User: I have a 65-residue minibinder against an N-acetyltransferase domain-containing protein from Marinobacter sp. How does it sit?

Target: MEQTVKKYYAFVPAKNGPVTFGLERLADIEDEIRVLHKEHYDETERGYLGTECNPSYDRYRASEEAGQFVVFTARVGENLVGQLCYWVFEDMHTNMKQAREDAFFIRKQFRGQKLAPALLSYAEDALRQLGCAMVGMTSKAPVGAPDLGPFLIKRGYKPIAMYYAKKLERKDVL

Starting design: RKLDLNETVIVNEEEYKEVIKKAEELRKKYGLNEIEDYDFLKVVAMGRKEGFTDEEIVEELRELL

Folding the sequences together gives this model.
Amino acid sequence: MEQTVKKYYAFVPAKNGPVTFGLERLADIEDEIRVLHKEHYDETERGYLGTECNPSYDRYRASEEAGQFVVFTARVGENLVGQLCYWVFEDMHTNMKQAREDAFFIRKQFRGQKLAPALLSYAEDALRQLGCAMVGMTSKAPVGAPDLGPFLIKRGYKPIAMYYAKKLERKDVL
Amino acid sequence: RKLDLNETVIVNEEEYKEVIKKAEELRKKYGLNEIEDYDFLKVVAMGRKEGFTDEEIVEELRELL
Repeated sequence: MEQTVKKYYAFVPAKNGPVTFGLERLADIEDEIRVLHKEHYDETERGYLGTECNPSYDRYRASEEAGQFVVFTARVGENLVGQLCYWVFEDMHTNMKQAREDAFFIRKQFRGQKLAPALLSYAEDALRQLGCAMVGMTSKAPVGAPDLGPFLIKRGYKPIAMYYAKKLERKDVL
Repeated sequence: RKLDLNETVIVNEEEYKEVIKKAEELRKKYGLNEIEDYDFLKVVAMGRKEGFTDEEIVEELRELL
């Protein structure tokens, strides 16, 4: 699907110029995204189950090429200061095109300026234009991240499940 | 009524162009050259979103001086 998603401009309290929201291709910005993924992982998920941050960017790019992964960016000038990205799929139970958040991250020095709500609003508008009928977001408060639950509820999200993970240790089978 | 400059205002591409044009017009008409461009654009964008008149926007701009 070839749709033009227009940019938005956010005037924040800081004097660094407006923040530009846009839809960008992971293939074009991978190096910048890798930096954000590392920062995000170090703040929230590093070591809680003994795992390391090792994403498969080949699989991300392949999914994007198939129309199944989208990246929304927040930039001050050329500086990538945040991202919000989604897996896009047709739900097999409802045949509804949906988006499910993969990552939502604003660099620390740009927080406290209501940029996260603004980027989420942009993403919701853009996903609607891309044909999504539903969007899902995740709060990782149980693993040390800020609790997004109250924020999401205020924005009309409904909590529908709890997600539990267990690391499966390899066993030597003789 | 008064603008809260600790808030964030969002505009689309078309609104952004209109904000730039309006800011240029007000700067010329009222001689507000001491106000930095970002602050000027932000006050114009916020004022337009809140339905302020040009005169009300200028009053908010003068409070930055």

Expert: Every structure and binding outcome here is computed, with nothing measured. The binder's strand, Val9 to Asn12, pairs with the target's strand from Tyr8 to Phe11. The binder's first helix meets target Lys6, Lys7 and Tyr9, while its second reaches the loop from Val12 to Pro18. Target Phe11 nestles among binder Val9, Tyr16, Tyr38, Leu41, Lys42 and Ala45.

User: How should Glu7Gln+Lys42Met rank against the starting design, our incumbent?

Expert: Far below it, with no reliable binding mode predicted. Glu7 forms a salt bridge with target Lys114, while Lys42 touches target Phe11 and hydrogen-bonds to the Val12 backbone. Both positions lose their charge, and either change could be responsible.

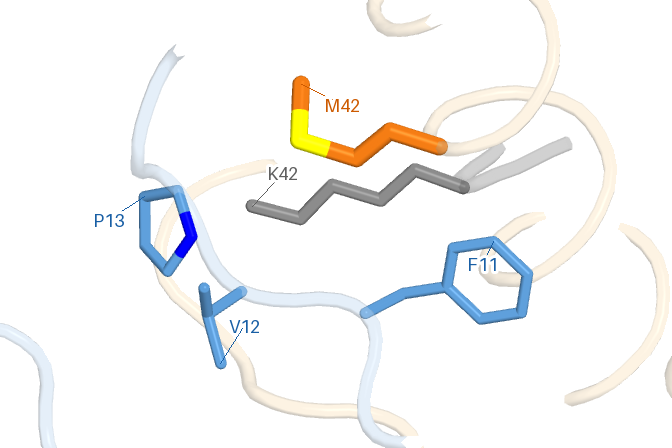
Lys42Met near target Phe11, Val12 and Pro13, with the old side chain gray, the new one orange and target residues blue. These views use one predicted model apiece and draw its polar contacts as dashes; the discussion ignores those that don't recur across predictions.

User: Were the binder to carry Glu13Asp+Tyr16Asp, how would it fare?

Expert: Likely far worse, with no convincing placement. Glu13 lies against target Lys7 and Tyr9, and Tyr16 against Tyr9, Phe11 and Pro18. Short, charged aspartates probably cover this largely nonpolar surface poorly.

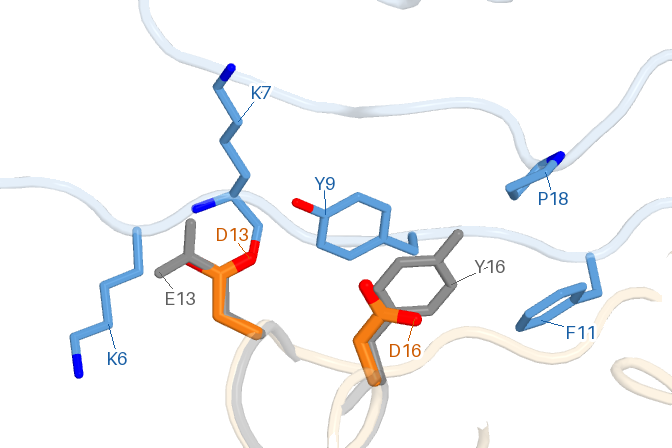
Glu13Asp+Tyr16Asp laid onto the earlier pose, with target Lys6, Lys7, Tyr9, Phe11 and Pro18.

User: Is Val9Ile+Glu13Trp worth it?

Expert: Probably not; predicted binding falls steeply and the pose becomes uncertain. Val9 pairs backbones with target Phe11 and touches it, while Glu13 rests on target Lys7 and Tyr9. Added bulk at either position may disturb the fit.

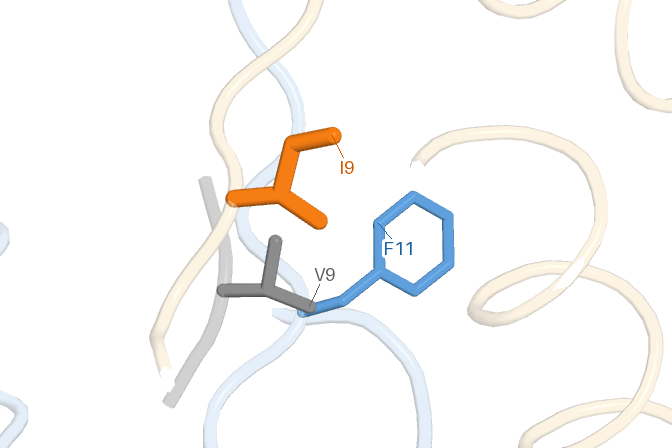
Val9Ile beside target Phe11.

User: Would Val9Ile+Val11Phe lose grip on the target?

Expert: Yes, its predicted grip loosens greatly, leaving no trustworthy pose. These valines make backbone hydrogen bonds with target Phe11 and Tyr9, respectively. Larger side chains might crowd the pairing, but neither mutation is isolated.

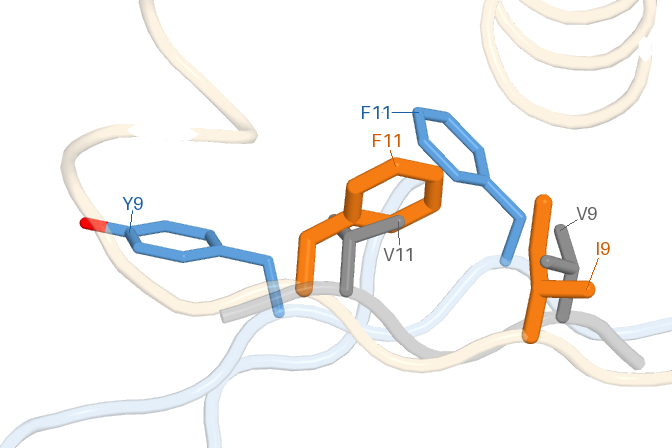
Val9Ile+Val11Phe beside target Tyr9 and Phe11.

User: Does Glu36Ala+Asp39Ala reduce affinity?

Expert: Yes, predicted affinity drops sharply, and the complex is uncertain. Asp39 forms a salt bridge with target Lys15, which Glu36 only grazes. Alanines remove both negative charges near that lysine, plausibly weakening the hold on its loop.

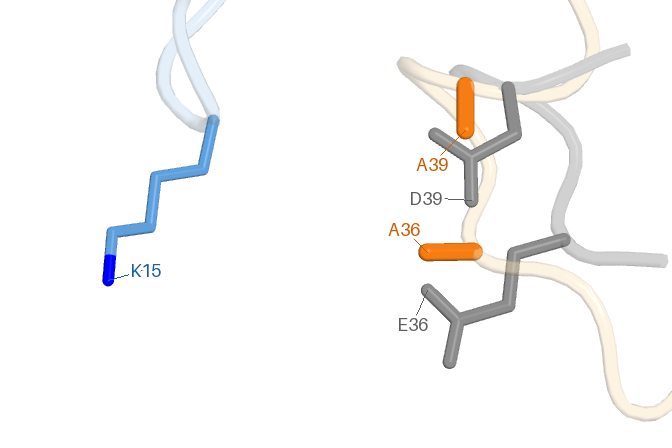
Glu36Ala+Asp39Ala near target Lys15.

User: Where should Leu41Ser+Ala45Ile rank?

Expert: Below the incumbent in predicted binding. Both positions still touch target Phe11, but binder Tyr16 loses target Pro18, and binder Tyr38 loses its hydrogen bond to the target's Ala14 backbone. Reshaping the pocket around Phe11 may shift its neighbors.

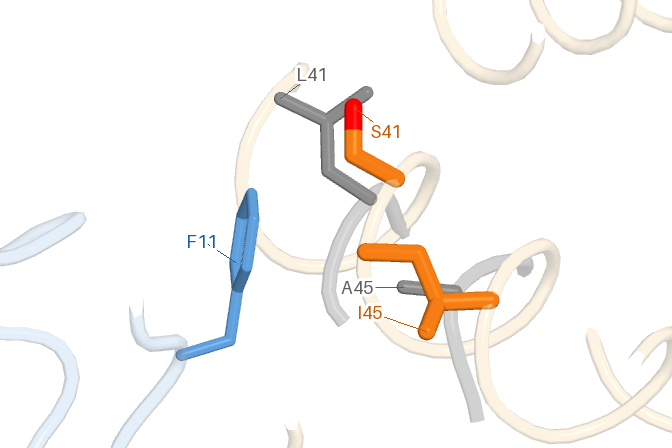
Leu41Ser+Ala45Ile around target Phe11.

User: How would Glu14Ser+Lys42Glu fare?

Expert: Likely much worse, without a dependable pose. Serine cannot keep Glu14's salt bridge to target Lys6, and glutamate cannot donate Lys42's hydrogen bond to the target's Val12 backbone. Either loss could matter.

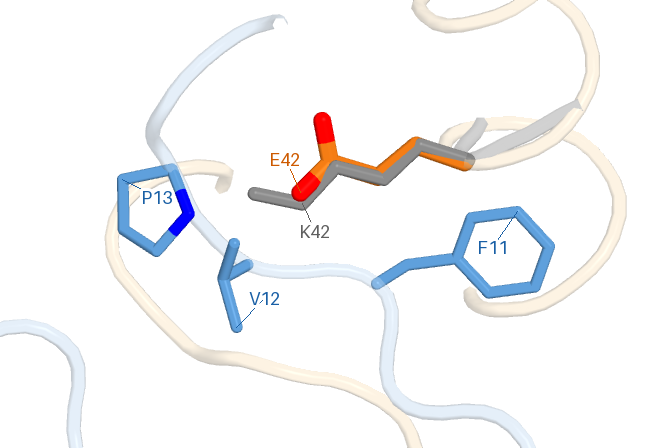
Lys42Glu laid onto the earlier pose, with target Phe11, Val12 and Pro13.

User: I'm thinking about Val9Arg+Asn12Gln. Worth it?

Expert: Probably, yes. A gain in binding is predicted, so this becomes the incumbent. Arg9 keeps the backbone bond to target Phe11 but gives up valine's packing. Gln12 still touches target Tyr8 and adds a hydrogen bond to it, perhaps through its longer reach. Binder Val11 now touches target Phe11, and binder Tyr38 gains target Asn16 while losing its Ala14 bond. The two mutations' contributions cannot be separated.

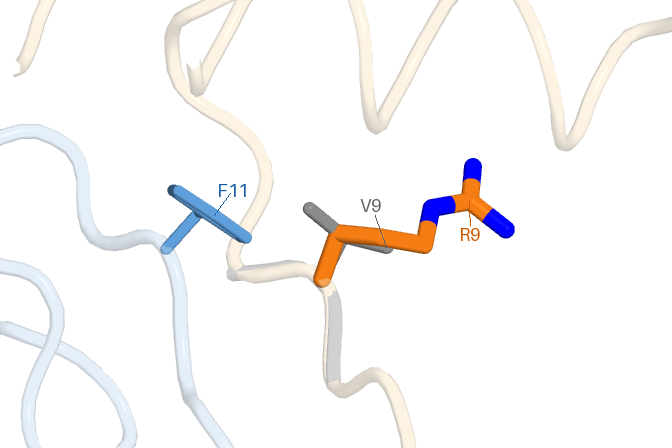
Val9Arg beside target Phe11.

User: Would adding Leu41Pro loosen the new incumbent's grip?

Expert: Yes, greatly, according to the prediction. Pro41 still touches target Phe11 and binder Glu7 regains its salt bridge to target Lys114, but binder Tyr38 loses target Asn16. These shifts hardly explain the fall; proline may distort the second helix.

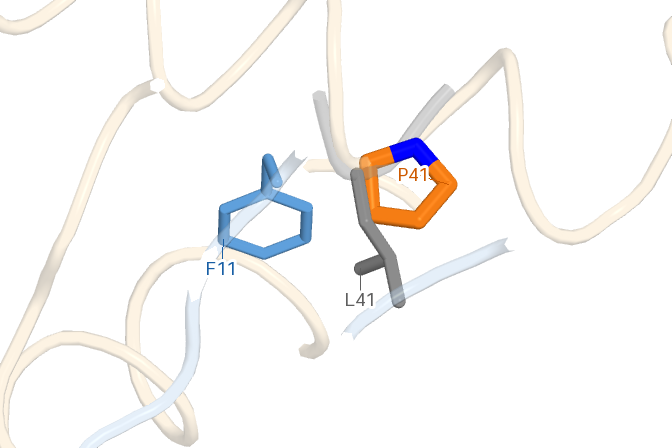
Leu41Pro beside target Phe11.

User: Does Tyr38Phe+Lys42Met lower affinity?

Expert: Yes, predicted affinity falls heavily, with no clear binding mode. Tyr38 spans target Phe11 and Lys15 to Pro18, and both it and Lys42 hydrogen-bond to the target's Val12 backbone. The replacements can still pack but lack the hydroxyl and amine, suggesting that polar anchoring matters here.

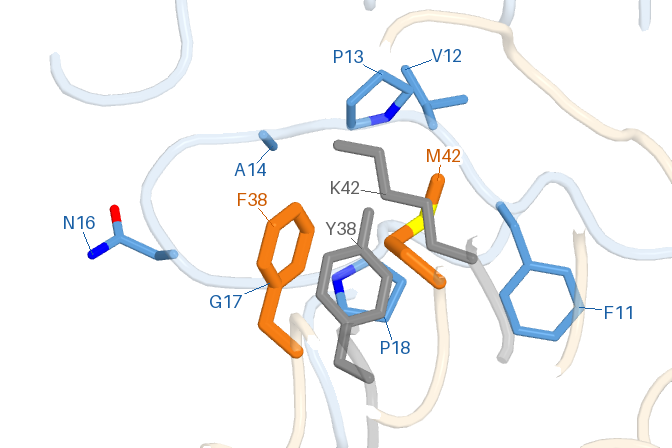
Tyr38Phe+Lys42Met with target Phe11, Val12, Pro13, Ala14, Asn16, Gly17 and Pro18.

User: How does Ile10Phe rank?

Expert: Far below the incumbent, with no reliable pose predicted. Ile10 fits against target Tyr8, Ala10 and Ala118, where the target's strand meets a helix. An aromatic ring is probably too large there.

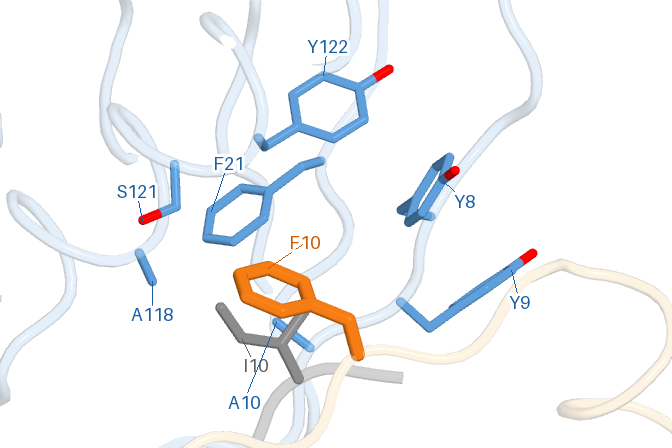
Ile10Phe among target Tyr8, Tyr9, Ala10, Phe21, Ala118, Ser121 and Tyr122.

User: How would the binder fare with Thr8Tyr?

Expert: Likely far worse, and its placement is doubtful. Thr8, just before the binder's strand, hydrogen-bonds to the backbone of target Gln113. Tyrosine's hydroxyl sits much farther out and probably cannot substitute.

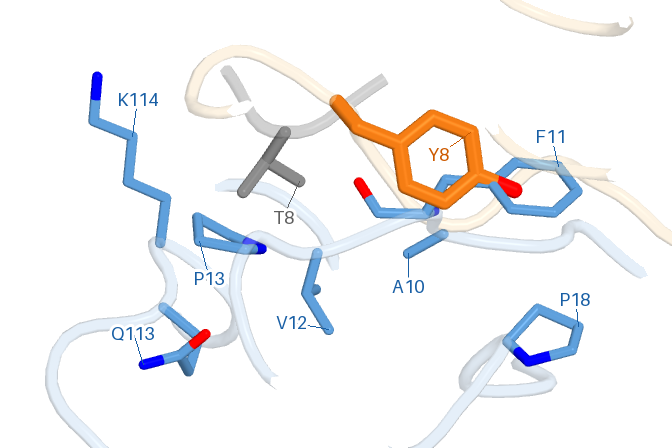
Thr8Tyr laid onto the earlier pose, with target Ala10, Phe11, Val12, Pro13, Pro18, Gln113 and Lys114.

User: Is Asn6Phe worth trying?

Expert: Probably not; a large loss of binding is predicted, with no convincing pose. Asn6 only brushes target Pro13, so its contacts don't explain this. It may help shape the binder's own loop.

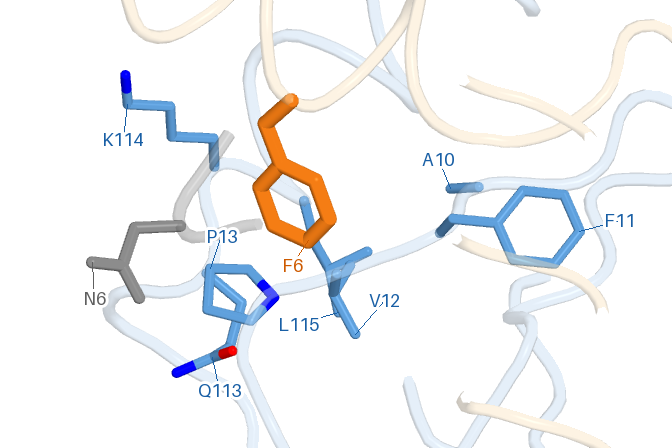
Asn6Phe laid onto the earlier pose, with target Ala10, Phe11, Val12, Pro13, Gln113, Lys114 and Leu115.

User: Would Ile10Val+Glu13Arg lose grip?

Expert: Yes, its modelled grip is far weaker and its position uncertain. Valine trims the side chain facing target Tyr8, Ala10 and Ala118. In the incumbent, Glu13 touches target Tyr9 and bonds to the Lys7 backbone through both main chain and side chain. Arginine reverses its charge near target lysines, though this pair alone cannot assign blame.

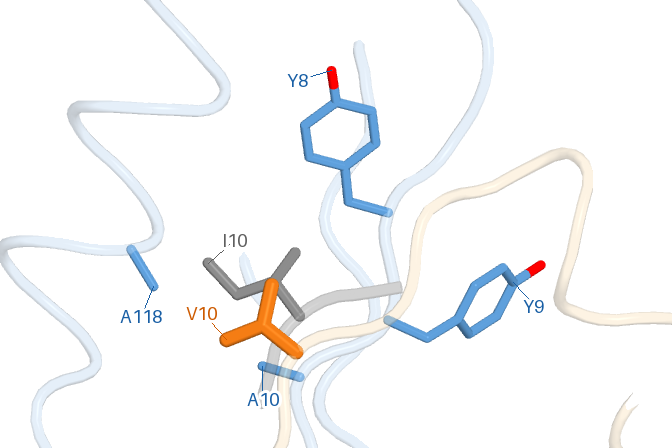
Ile10Val laid onto the earlier pose, with target Tyr8, Tyr9, Ala10 and Ala118.

User: Does Thr8Ile reduce affinity?

Expert: Yes, predicted affinity drops steeply, leaving no dependable pose. Isoleucine is branched like threonine but has no hydroxyl for the target's Gln113 backbone. Together with Thr8Tyr, this suggests a need for a short hydrogen-bonding side chain.

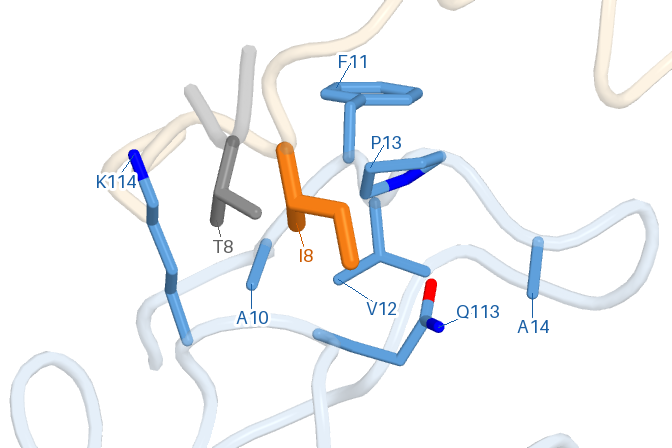
Thr8Ile laid onto the earlier pose, with target Ala10, Phe11, Val12, Pro13, Ala14, Gln113 and Lys114.

User: Where should Glu13Pro rank?

Expert: Far below the incumbent, with no trustworthy complex predicted. Proline has neither a backbone NH nor a carboxylate, so it probably breaks Glu13's hydrogen bonds to target Lys7.

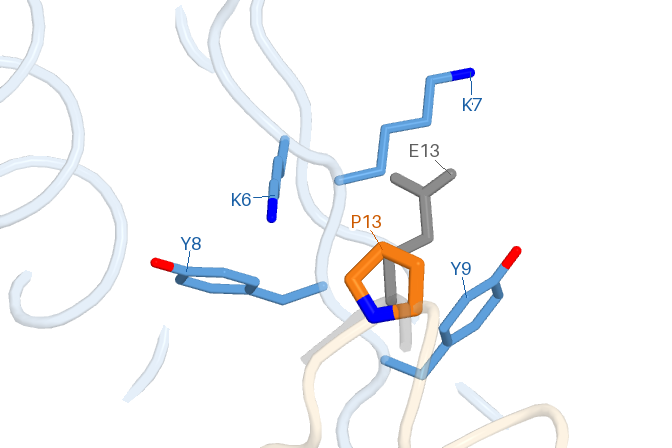
Glu13Pro beside target Lys6, Lys7, Tyr8 and Tyr9.

User: How would Ile10Val fare alone?

Expert: Likely better, and it becomes the incumbent. Val10 keeps target Tyr8 and Ala10 but leaves Ala118, while binder Lys42 gains a hydrogen bond to the target's Pro13 backbone. A smaller side chain may let the binder settle more comfortably, consistent with the Ile10Phe result. This also implicates Glu13Arg in the earlier pair's decline.

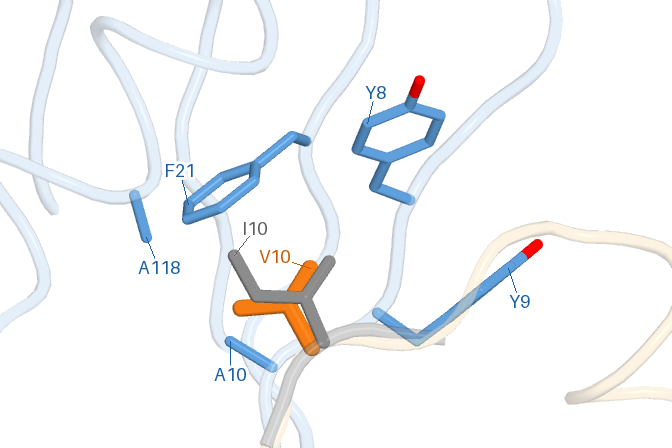
Ile10Val among target Tyr8, Tyr9, Ala10, Phe21 and Ala118.

User: Is Tyr38Leu worth adding?

Expert: Probably not; binding is predicted to fall. Leucine keeps target Phe11, Lys15, Gly17 and Pro18 but loses Asn16 and the Val12 backbone bond. Binder Val11 also loses target Phe11, and binder Lys42 its Pro13 bond. Tyrosine's reach and hydroxyl seem to secure this loop.

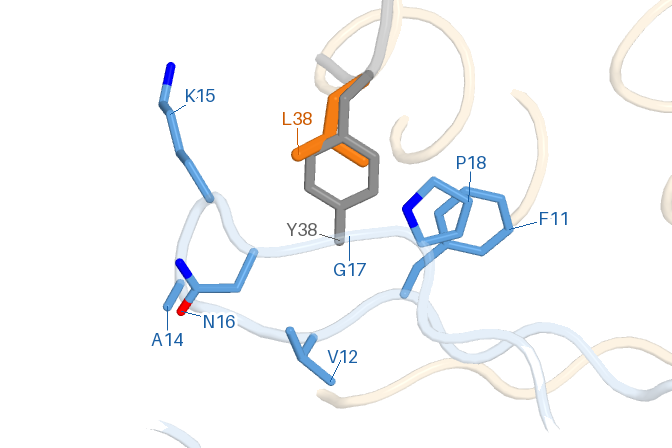
Tyr38Leu with target Phe11, Val12, Ala14, Lys15, Asn16, Gly17 and Pro18.

User: Would Val11Ile lose grip?

Expert: No, its predicted grip stays about the same, so the incumbent stands. Isoleucine keeps the backbone bond to target Tyr9 and the contact with Phe11, though binder Lys42 loses its bond to target Pro13. The extra carbon seems tolerated without helping.

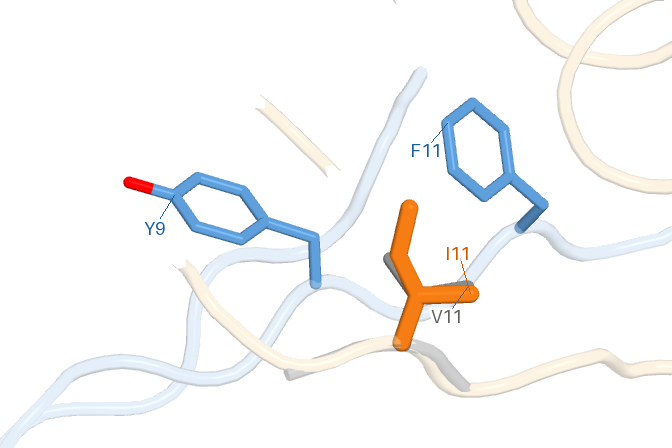
Val11Ile beside target Tyr9 and Phe11.

User: Which design comes out best overall?

Expert: The one carrying Val9Arg+Ile10Val+Asn12Gln, predicted to bind far better than the start, with a confidently modelled interface.

Final design: RKLDLNETRVVQEEEYKEVIKKAEELRKKYGLNEIEDYDFLKVVAMGRKEGFTDEEIVEELRELL

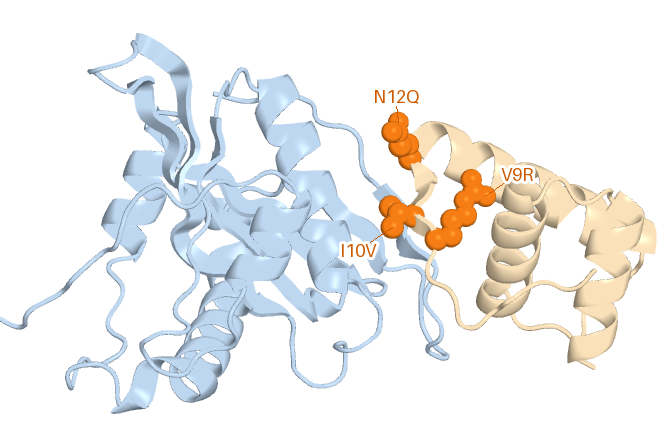
The final complex, with the target pale blue, the binder pale orange and side chains differing from the start as orange spheres.

User: What does this target want from a binder?

Expert: The predictions favor a strand paired with the target's own, bonded through the backbones of binder Arg9, Val11 and the adjoining Glu13. Position 10 suits a small branched side chain, and position 11 accepts valine or isoleucine. Arg9 and Gln12 are favored as a pair, with glutamine bonding to target Tyr8.

Around target Phe11, they favor keeping the nonpolar surfaces of binder Tyr16, Leu41 and Ala45. Polar groups secure the edges: binder Thr8 to the target's Gln113 backbone, Tyr38 and Lys42 to its Val12 backbone, and Glu14 to its Lys6. Several of these positions change only in pairs, so their individual importance is less certain.

They disfavor aromatics at binder positions 6, 8 and 10, proline at 13 or 41, arginine at 13, losing the hydroxyl at 8 or 38, and removing both acids near target Lys15.